User: What is the target, and where does the binder sit on it?

The target sequence is: MDNKDESFPKSERLTKTHQFQQVYNHGYSIANNLIVMYMLKKKQKQRRIGFSVSKKIGNAVVRNRIKRILKEIYRRNKNKLITNIDLVLIGRKRISDSSYQEIKRAVFDLFEQAKII

The starting binder is: EVQLVESGGGLVQPGGSLRLSCAASGFTISSSQMSWVRQAPGKGLEWIGRINSKGSIDYNPSLKSLVTISRDNSKNTLYLQMNSLRAEDTATYYCAKIEFEQIGDDEIEIETYWGQGTTVTVSS

In silico complex, binder last:
């Protein structure tokens, strides 16, 4: 278990409605069976990321687990990513029964496909 | 700023009852989806139930006979009534506010706010 003290400050977070909508409406997306990733390139070297889940994946406990896993994967690996981009990771229905390692691989497969890692 | 403060925990004998409170500020509790969740020592989170903005309540089937969720809109407070408590109900109890947004054709959870929790110990 890798333990780097990594913060996730408010300046790195996509806050609610309009920032999510900008990435969703003006960015592009790639997906696998567990995750959809939306991406919006920008000039500023201050990456922002949002983590969401479909309401359909389960109750609040299930959704919380998935969001925490996605945040953990990001926080531990954010220094490997380019900085001139905004991202949204959305957990798909099938993700609820997946292990941490399966989710991590799914995230990294998308990062590699998008060439942002 | 959204804040949730749980209270009402403590030590109770088996077979006893407790009512937990979740005082909300920074938003109107009746306009949100609210949940109760618990975590026994050394265990994962267990969902207890939820109340939506229309007042509809869903419970974890395994806990349904033990718990009742309610709210008092004039006090902006969510409640969890627990009866016939057992040692296995020892846990930290949390309330949560969930925000959903329609993004395209999907309803997506944007944010969840958690309280600090209140601890219930069921012991003789």
């Amino acid at each position: 278990m890798d333990n780097k003290d990594e913060s996730f400050p408010k300046s790195e977070r996509l806050t609610k409605t309009h920032q999510f909508q900008q990435v969703y409406n003006h960015g592009y997306s790639i997906a696998n069976n567990l995750i959809v990733m939306y991406m919006l390139k920008k000039k500023q070297k201050q990456r922002r990321i949002g983590f969401s889940v479909s309401k359909k994946i389960g109750n609040a406990v299930v959704r919380n687990r998935i969001k925490r896993i996605l945040k953990e994967i990001y926080r531990r690996n954010k220094n490997k990513l380019i900085t001139n981009i905004d991202l949204v990771l959305i957990g798909r229905k099938r993700i609820s029964d997946s292990s941490y390692q399966e989710i991590k691989r799914a995230v990294f497969d998308l990062f590699e496909q998008a060439k942002i890692i | 700023e959204v804040q949730l403060v749980e209270s009402g925990g403590g030590l109770v004998q088996p077979g006893g009852s407790l009512r937990l409170s979740c005082a909300a500020s920074g938003f109107t509790i009746s306009s949100s989806q609210m949940s109760w969740v618990r975590q026994a020592p050394g265990k994962g989170l267990e969902w207890i139930g939820r109340i939506n903005s229309k007042g509809s309540i869903d419970y974890n089937p395994s806990l349904k006979s033990l718990v009742t969720i309610s709210r008092d809109n004039s006090k902006n407070t969510l409640y969890l009534q627990m009866n016939s408590l057992r040692a296995e109900d020892t846990a930290t109890y949390y309330c949560a506010k969930i925000e959903f947004e329609q993004i395209g054709d999907d309803e997506i959870e944007i944010e969840t706010y958690w309280g600090q929790g209140t601890t219930v110990t069921v012991s003789s």

Expert: The target is the protein component of ribonuclease P from Halanaerobiales. The site spans helices, strands and loops, combining a basic patch (Lys55, Arg63, Lys67) with nonpolar surface (Phe20, Tyr24, Val61, Ile90). The binder is a 124-residue nanobody, numbered sequentially rather than by an antibody scheme. All structures and outcomes here are computed, not measured.

User: The first step is F100I, in CDR3, where binder Phe100 rests against target Lys55 and Arg63. Is it an upgrade over the start?

Expert: No, it's a large predicted downgrade, so the start remains the incumbent, the best design so far. The variant has no reliable pose. A flat aromatic ring probably suits those long, positively charged side chains better than branched isoleucine does.

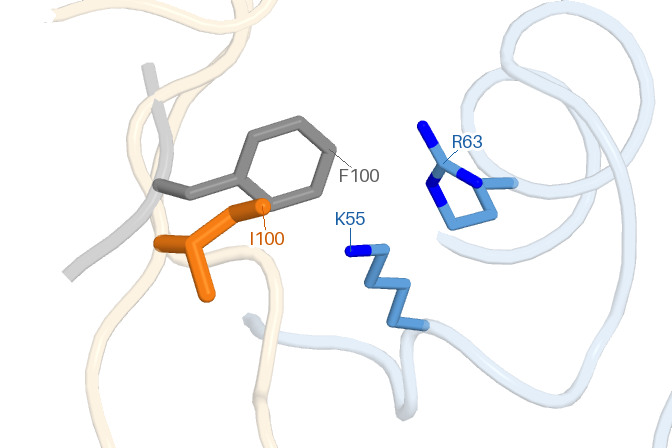
F100I beside target Lys55 and Arg63, with the old side chain gray, the new one orange and target residues blue. In every panel, a dashed line is a polar contact in that particular model; some don't hold up in repeat predictions, and the text doesn't count them.

User: F100Y keeps a ring at the position touching target Lys55 and Arg63. Improvement or regression?

Expert: A predicted regression, though milder than with isoleucine, and Phe100 stays. The placement is again uncertain. The ring may preserve some of the fit, while the added hydroxyl may lack room or a partner.

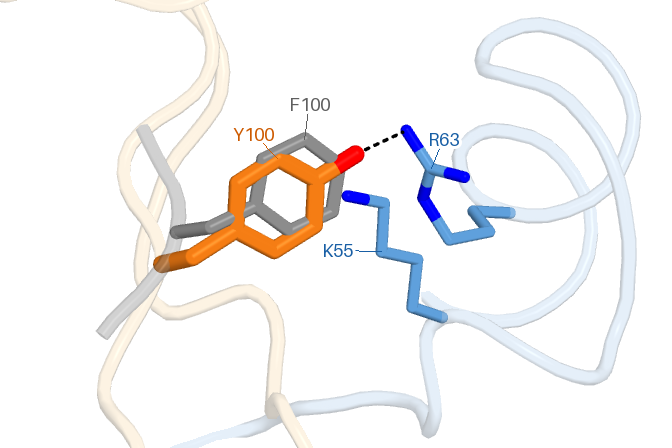
F100Y beside target Lys55 and Arg63.

User: CDR3 Glu109 lies against target Val53, hydrogen-bonds with it backbone to backbone, and forms salt bridges with Arg63 and Lys67. How's binding affected by E109F?

Expert: Negatively, in the prediction, so Glu109 is kept. No dependable pose emerges. Phenylalanine cannot form those salt bridges, which is the likely cost.

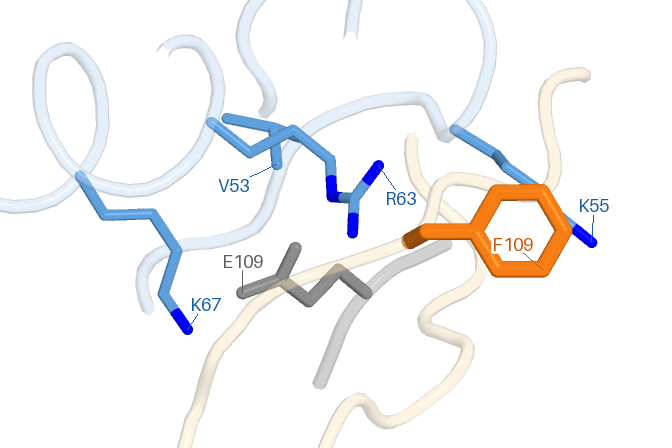
E109F laid onto the earlier design's pose, with target Val53, Lys55, Arg63 and Lys67.

User: Its neighbour Ile108 contacts target Val53, Ser54 and Ile90. What's the verdict on I108V?

Expert: Favourable: predicted binding improves, and this variant becomes the incumbent. Val108 keeps those contacts and adds target Ser52. Valine is still branched and nonpolar but one carbon smaller, which may let the loop settle closer to the target strand.

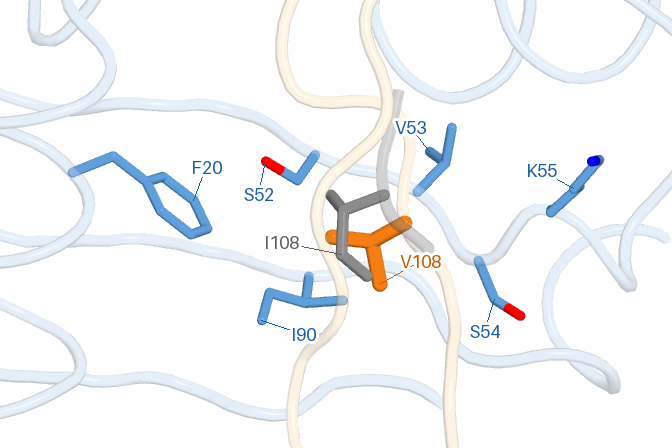
I108V among target Phe20, Ser52, Val53, Ser54, Lys55 and Ile90.

User: Gln33, in CDR1, only grazes target Lys55 and Arg63. With Q33D, does the binder become less sticky?

Expert: No, it's predicted to become stickier, and the incumbent is now I108V+Q33D. Asp33 makes no lasting contact with the target, so contacts don't explain the gain. Longer-range attraction to the basic patch is one possibility.

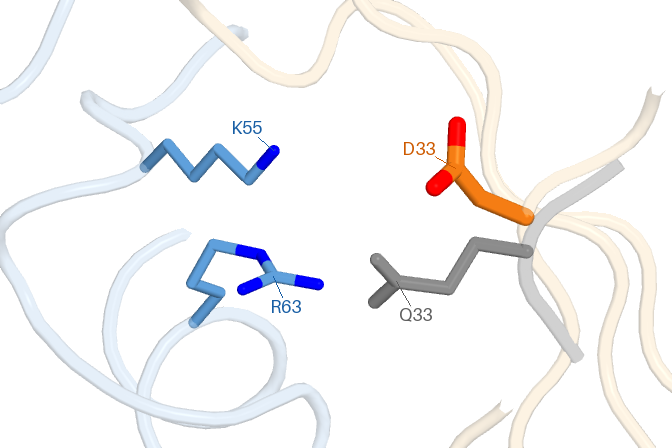
Q33D with target Lys55 and Arg63.

User: Binder Phe100 still lies against target Lys55 and Arg63. Is F100I an upgrade on this new background?

Expert: No, it's again a large computed downgrade and is dropped. The pose is unresolved, and the mutations carried so far apparently cannot make up for losing the ring.

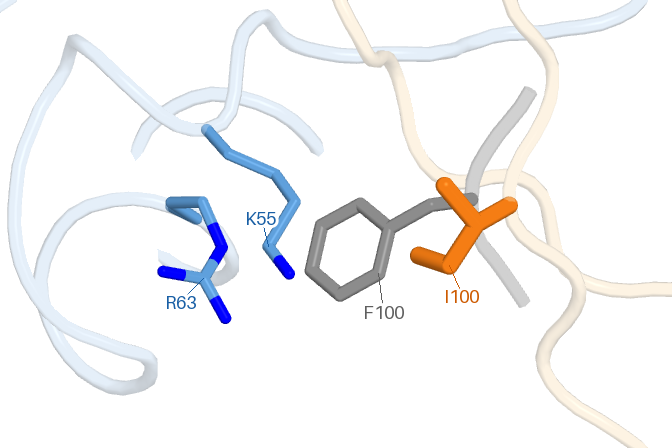
F100I with target Lys55 and Arg63.

User: In the incumbent, CDR3 Ile103 touches target Tyr24, Tyr38 and Ile90. Is I103M an improvement or a regression?

Expert: Neither; it's predicted to perform on par, so Ile103 stays. Met103 keeps Tyr24 and Ile90 but loses Tyr38. Either nonpolar side chain seems able to cover this surface adequately.

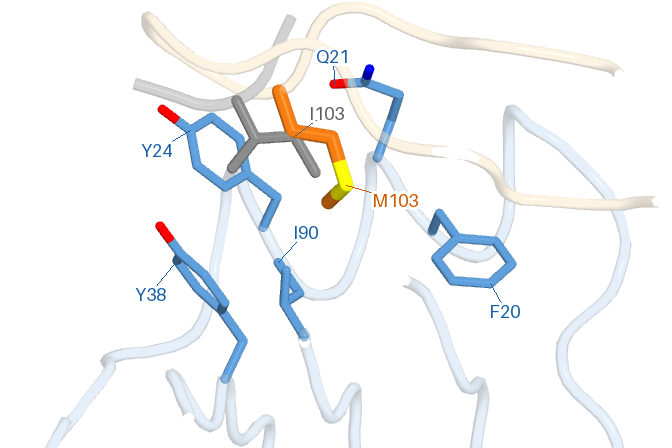
I103M with target Phe20, Gln21, Tyr24, Tyr38 and Ile90.

User: CDR3 Glu107 lies along target Lys55, with both a salt bridge and a hydrogen bond between their backbones. How's binding affected by E107M?

Expert: Very negatively, by the prediction, and Glu107 is retained. The variant cannot be placed with confidence. Methionine has the same backbone groups but no charge, so the lost pairing with Lys55 is the probable cause.

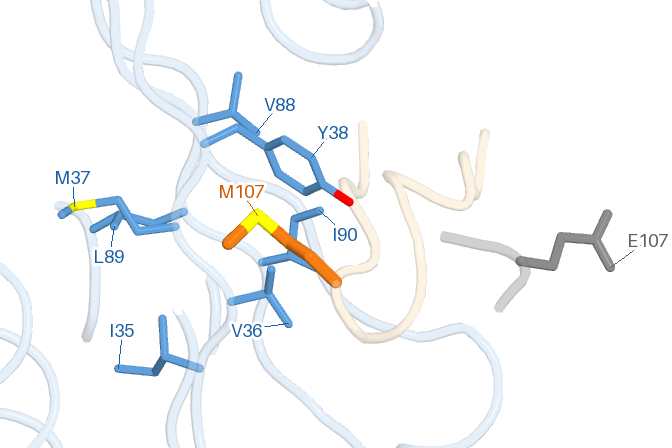
E107M laid onto the earlier design's pose, with target residues including Ile35, Tyr38, Val88 and Ile90.

User: CDR1 Ser35 just brushes target Ala60. What's the verdict on S35D?

Expert: Unfavourable, with much weaker predicted binding, so serine stays. There is no trustworthy pose to inspect. The position may be too confined for a larger, charged group, even an acidic one near a basic target.

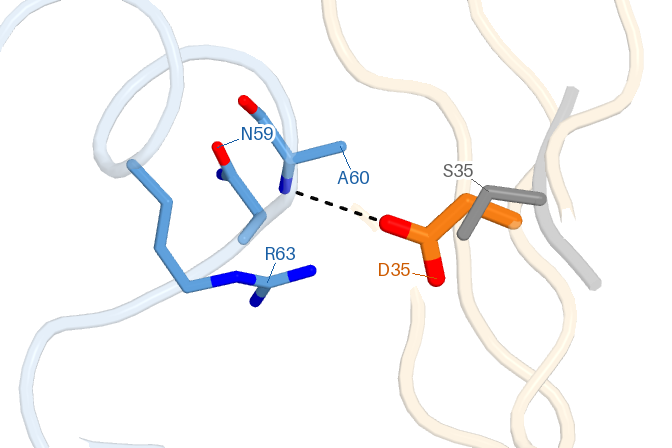
S35D with target Asn59, Ala60 and Arg63.

User: CDR3 Glu101 has only glancing contact with target Thr17 and Gln21. Does E101I make the binder less sticky?

Expert: No, stickier as modelled, making I108V+Q33D+E101I the incumbent. Ile101 lightly touches the same residues and also target Phe20, while binder Ile103 loses its contact with Tyr38. These small shifts don't clearly explain the gain, though a nonpolar group may suit the surroundings of Phe20 better than a carboxylate.

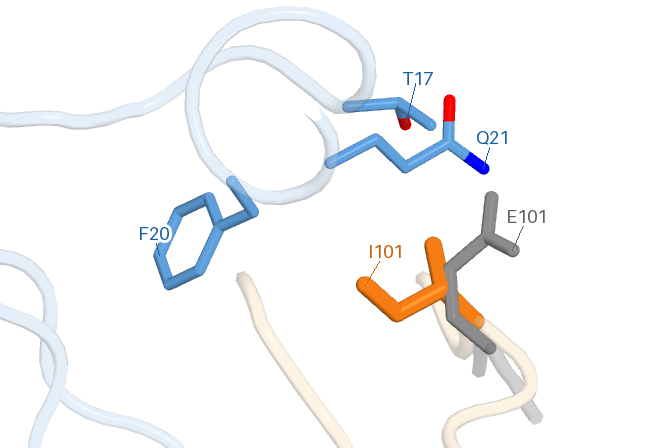
E101I with target Thr17, Phe20 and Gln21.

User: Arg50, in CDR2, puts a positive charge near that of target Lys55. Is R50K an upgrade over the incumbent?

Expert: No, it's a sideways move in the prediction, and Arg50 remains. Lys50 has no persistent target contact. It is still positive, so any repulsion may be little relieved.

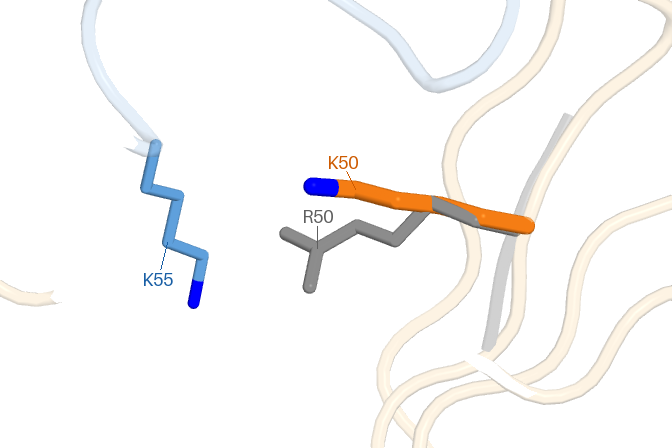
R50K with target Lys55.

User: CDR3 Glu111 skims target Thr15 and Lys67. Is E111D an improvement or a regression?

Expert: A predicted regression, so it isn't carried forward. Asp111 skims the same residues, but binder Val108 loses target Ser52. Holding the charge closer to the backbone may shift the loop, although the local contacts reveal little.

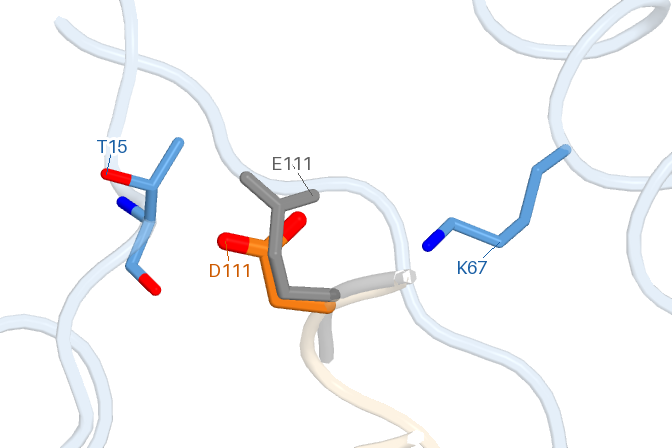
E111D with target Thr15 and Lys67.

User: Back at binder Ser35, with its faint contact to target Ala60, how's binding affected by S35R?

Expert: Negatively, by a large computed margin, and Ser35 stays. No reliable pose is found. Since both charges fare badly, the position probably needs something small and neutral.

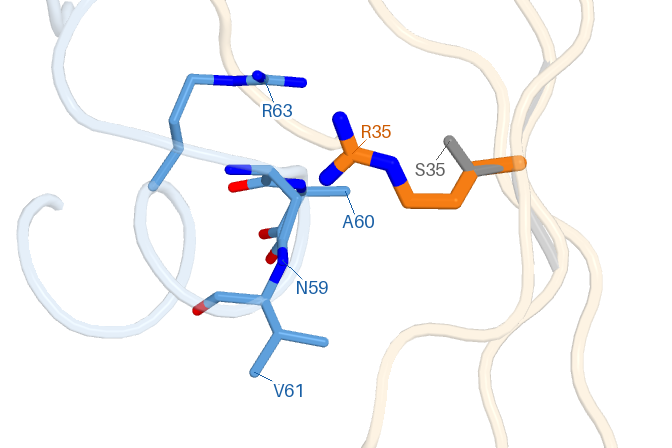
S35R laid onto the earlier design's pose, with target Asn59, Ala60, Val61 and Arg63.

User: CDR3 Gln102 has no regular partner on the target. What's the verdict on Q102R?

Expert: Neutral. Predicted binding is about the same, and the incumbent stands. Arg102 finds no partner either, so this side chain probably faces solvent.

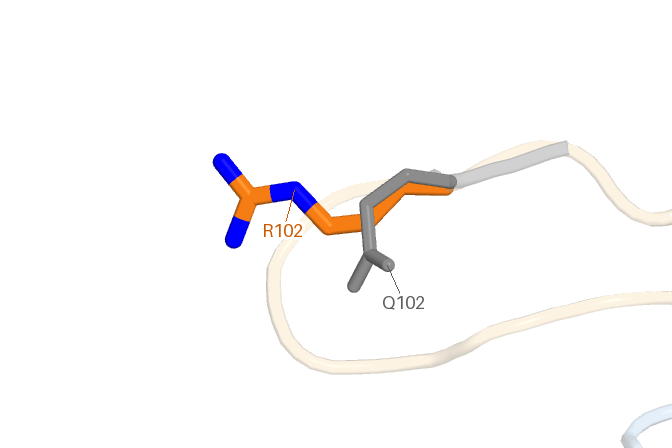
Q102R, with no target residue close enough to be drawn.

User: Binder Glu111 is still lightly touching target Thr15 and Lys67. With E111N, does the binder become less sticky?

Expert: No, it's expected to be about equally sticky, so Glu111 stays. Asn111 hydrogen-bonds to the backbone of target Thr15. A negative charge therefore seems dispensable here. Asparagine is about as short as aspartate, but its amide can donate a hydrogen bond, which may offset the shortening.

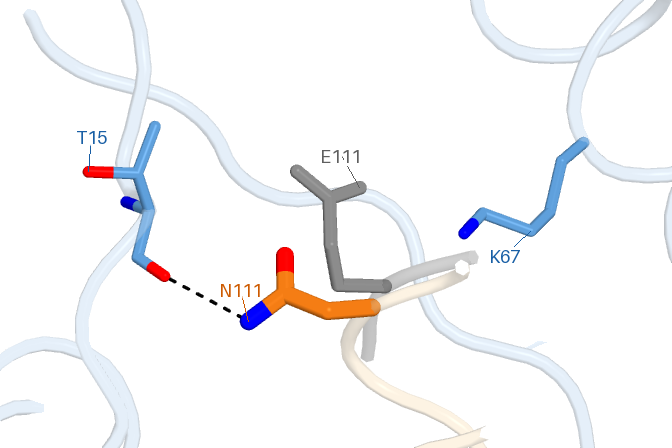
E111N with target Thr15 and Lys67.

User: CDR2 Ser56 makes no consistent contact with the target. Is S56E an upgrade?

Expert: No, it's a predicted sideways move and isn't adopted. Glu56 doesn't engage the target either. Whether an added acid helps appears to depend on where it sits.

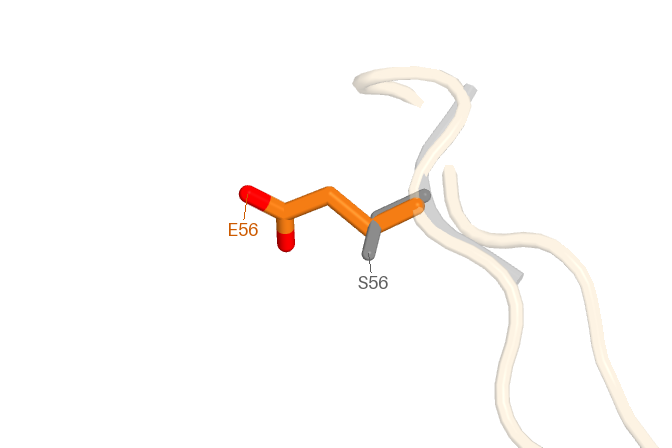
S56E, with no target residue near enough to be shown.

User: CDR3 Glu99 hydrogen-bonds to target Thr17. Is E99Y an improvement or a regression?

Expert: A regression in computed binding, so Glu99 is kept. Tyr99 holds no stable contact with the target. The bulky ring probably cannot put its hydroxyl where the carboxylate meets Thr17.

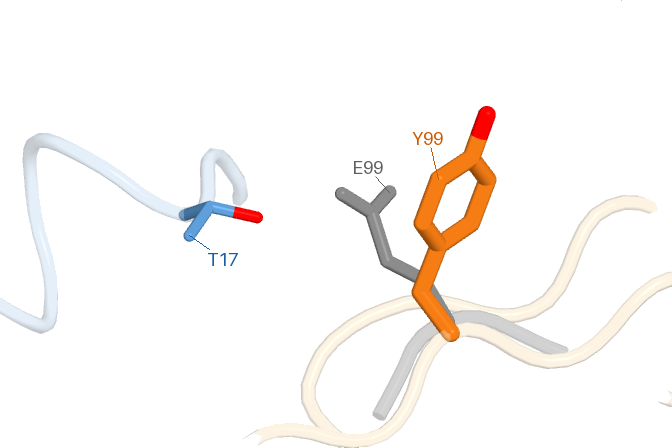
E99Y with target Thr17.

User: Which design ranks best overall?

Expert: Q33D+E101I+I108V, which is predicted to bind far better than the start and has a confidently modelled interface.

Its sequence is: EVQLVESGGGLVQPGGSLRLSCAASGFTISSSDMSWVRQAPGKGLEWIGRINSKGSIDYNPSLKSLVTISRDNSKNTLYLQMNSLRAEDTATYYCAKIEFIQIGDDEVEIETYWGQGTTVTVSS

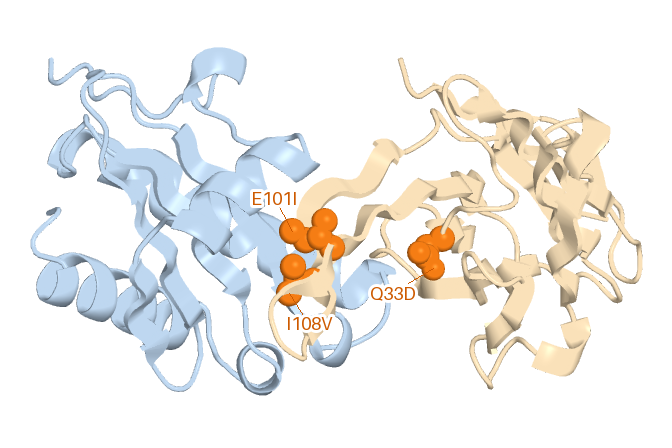
The whole final complex, with the target pale blue, the binder pale orange and the side chains of Q33D+E101I+I108V as orange spheres.

User: What does this target want from a binder?

Expert: The predictions favour an acidic CDR3 that pairs its backbone with target Val53 and Lys55. Binder Glu107 and Glu109 make those bonds and form salt bridges to the basic patch, while Phe100 lies against target Lys55 and Arg63 and Glu99 hydrogen-bonds to target Thr17. Around that core, they favour compact valine at binder position 108, isoleucine over glutamate at 101 and aspartate over glutamine at 33, and they accept isoleucine or methionine at 103.

Other modelled contacts go untested by mutation. In CDR3, Asp106 hydrogen-bonds to target Ser54, and Ile110 rests on target Thr17 and Phe20. Framework Val37, Leu45 and Trp47 gather around target Val61, and framework Trp114 meets target Asn64.

The predictions argue against swapping binder Glu107 or Glu109 for nonpolar residues, replacing Phe100 even with tyrosine, putting a larger, charged residue at 35, or using tyrosine at 99 or aspartate at 111. The mutations tried at 50, 56 and 102 make little computed difference. Negative charge appears to suit this basic site only where the position has room for it and lets it reach a partner or act on the basic patch.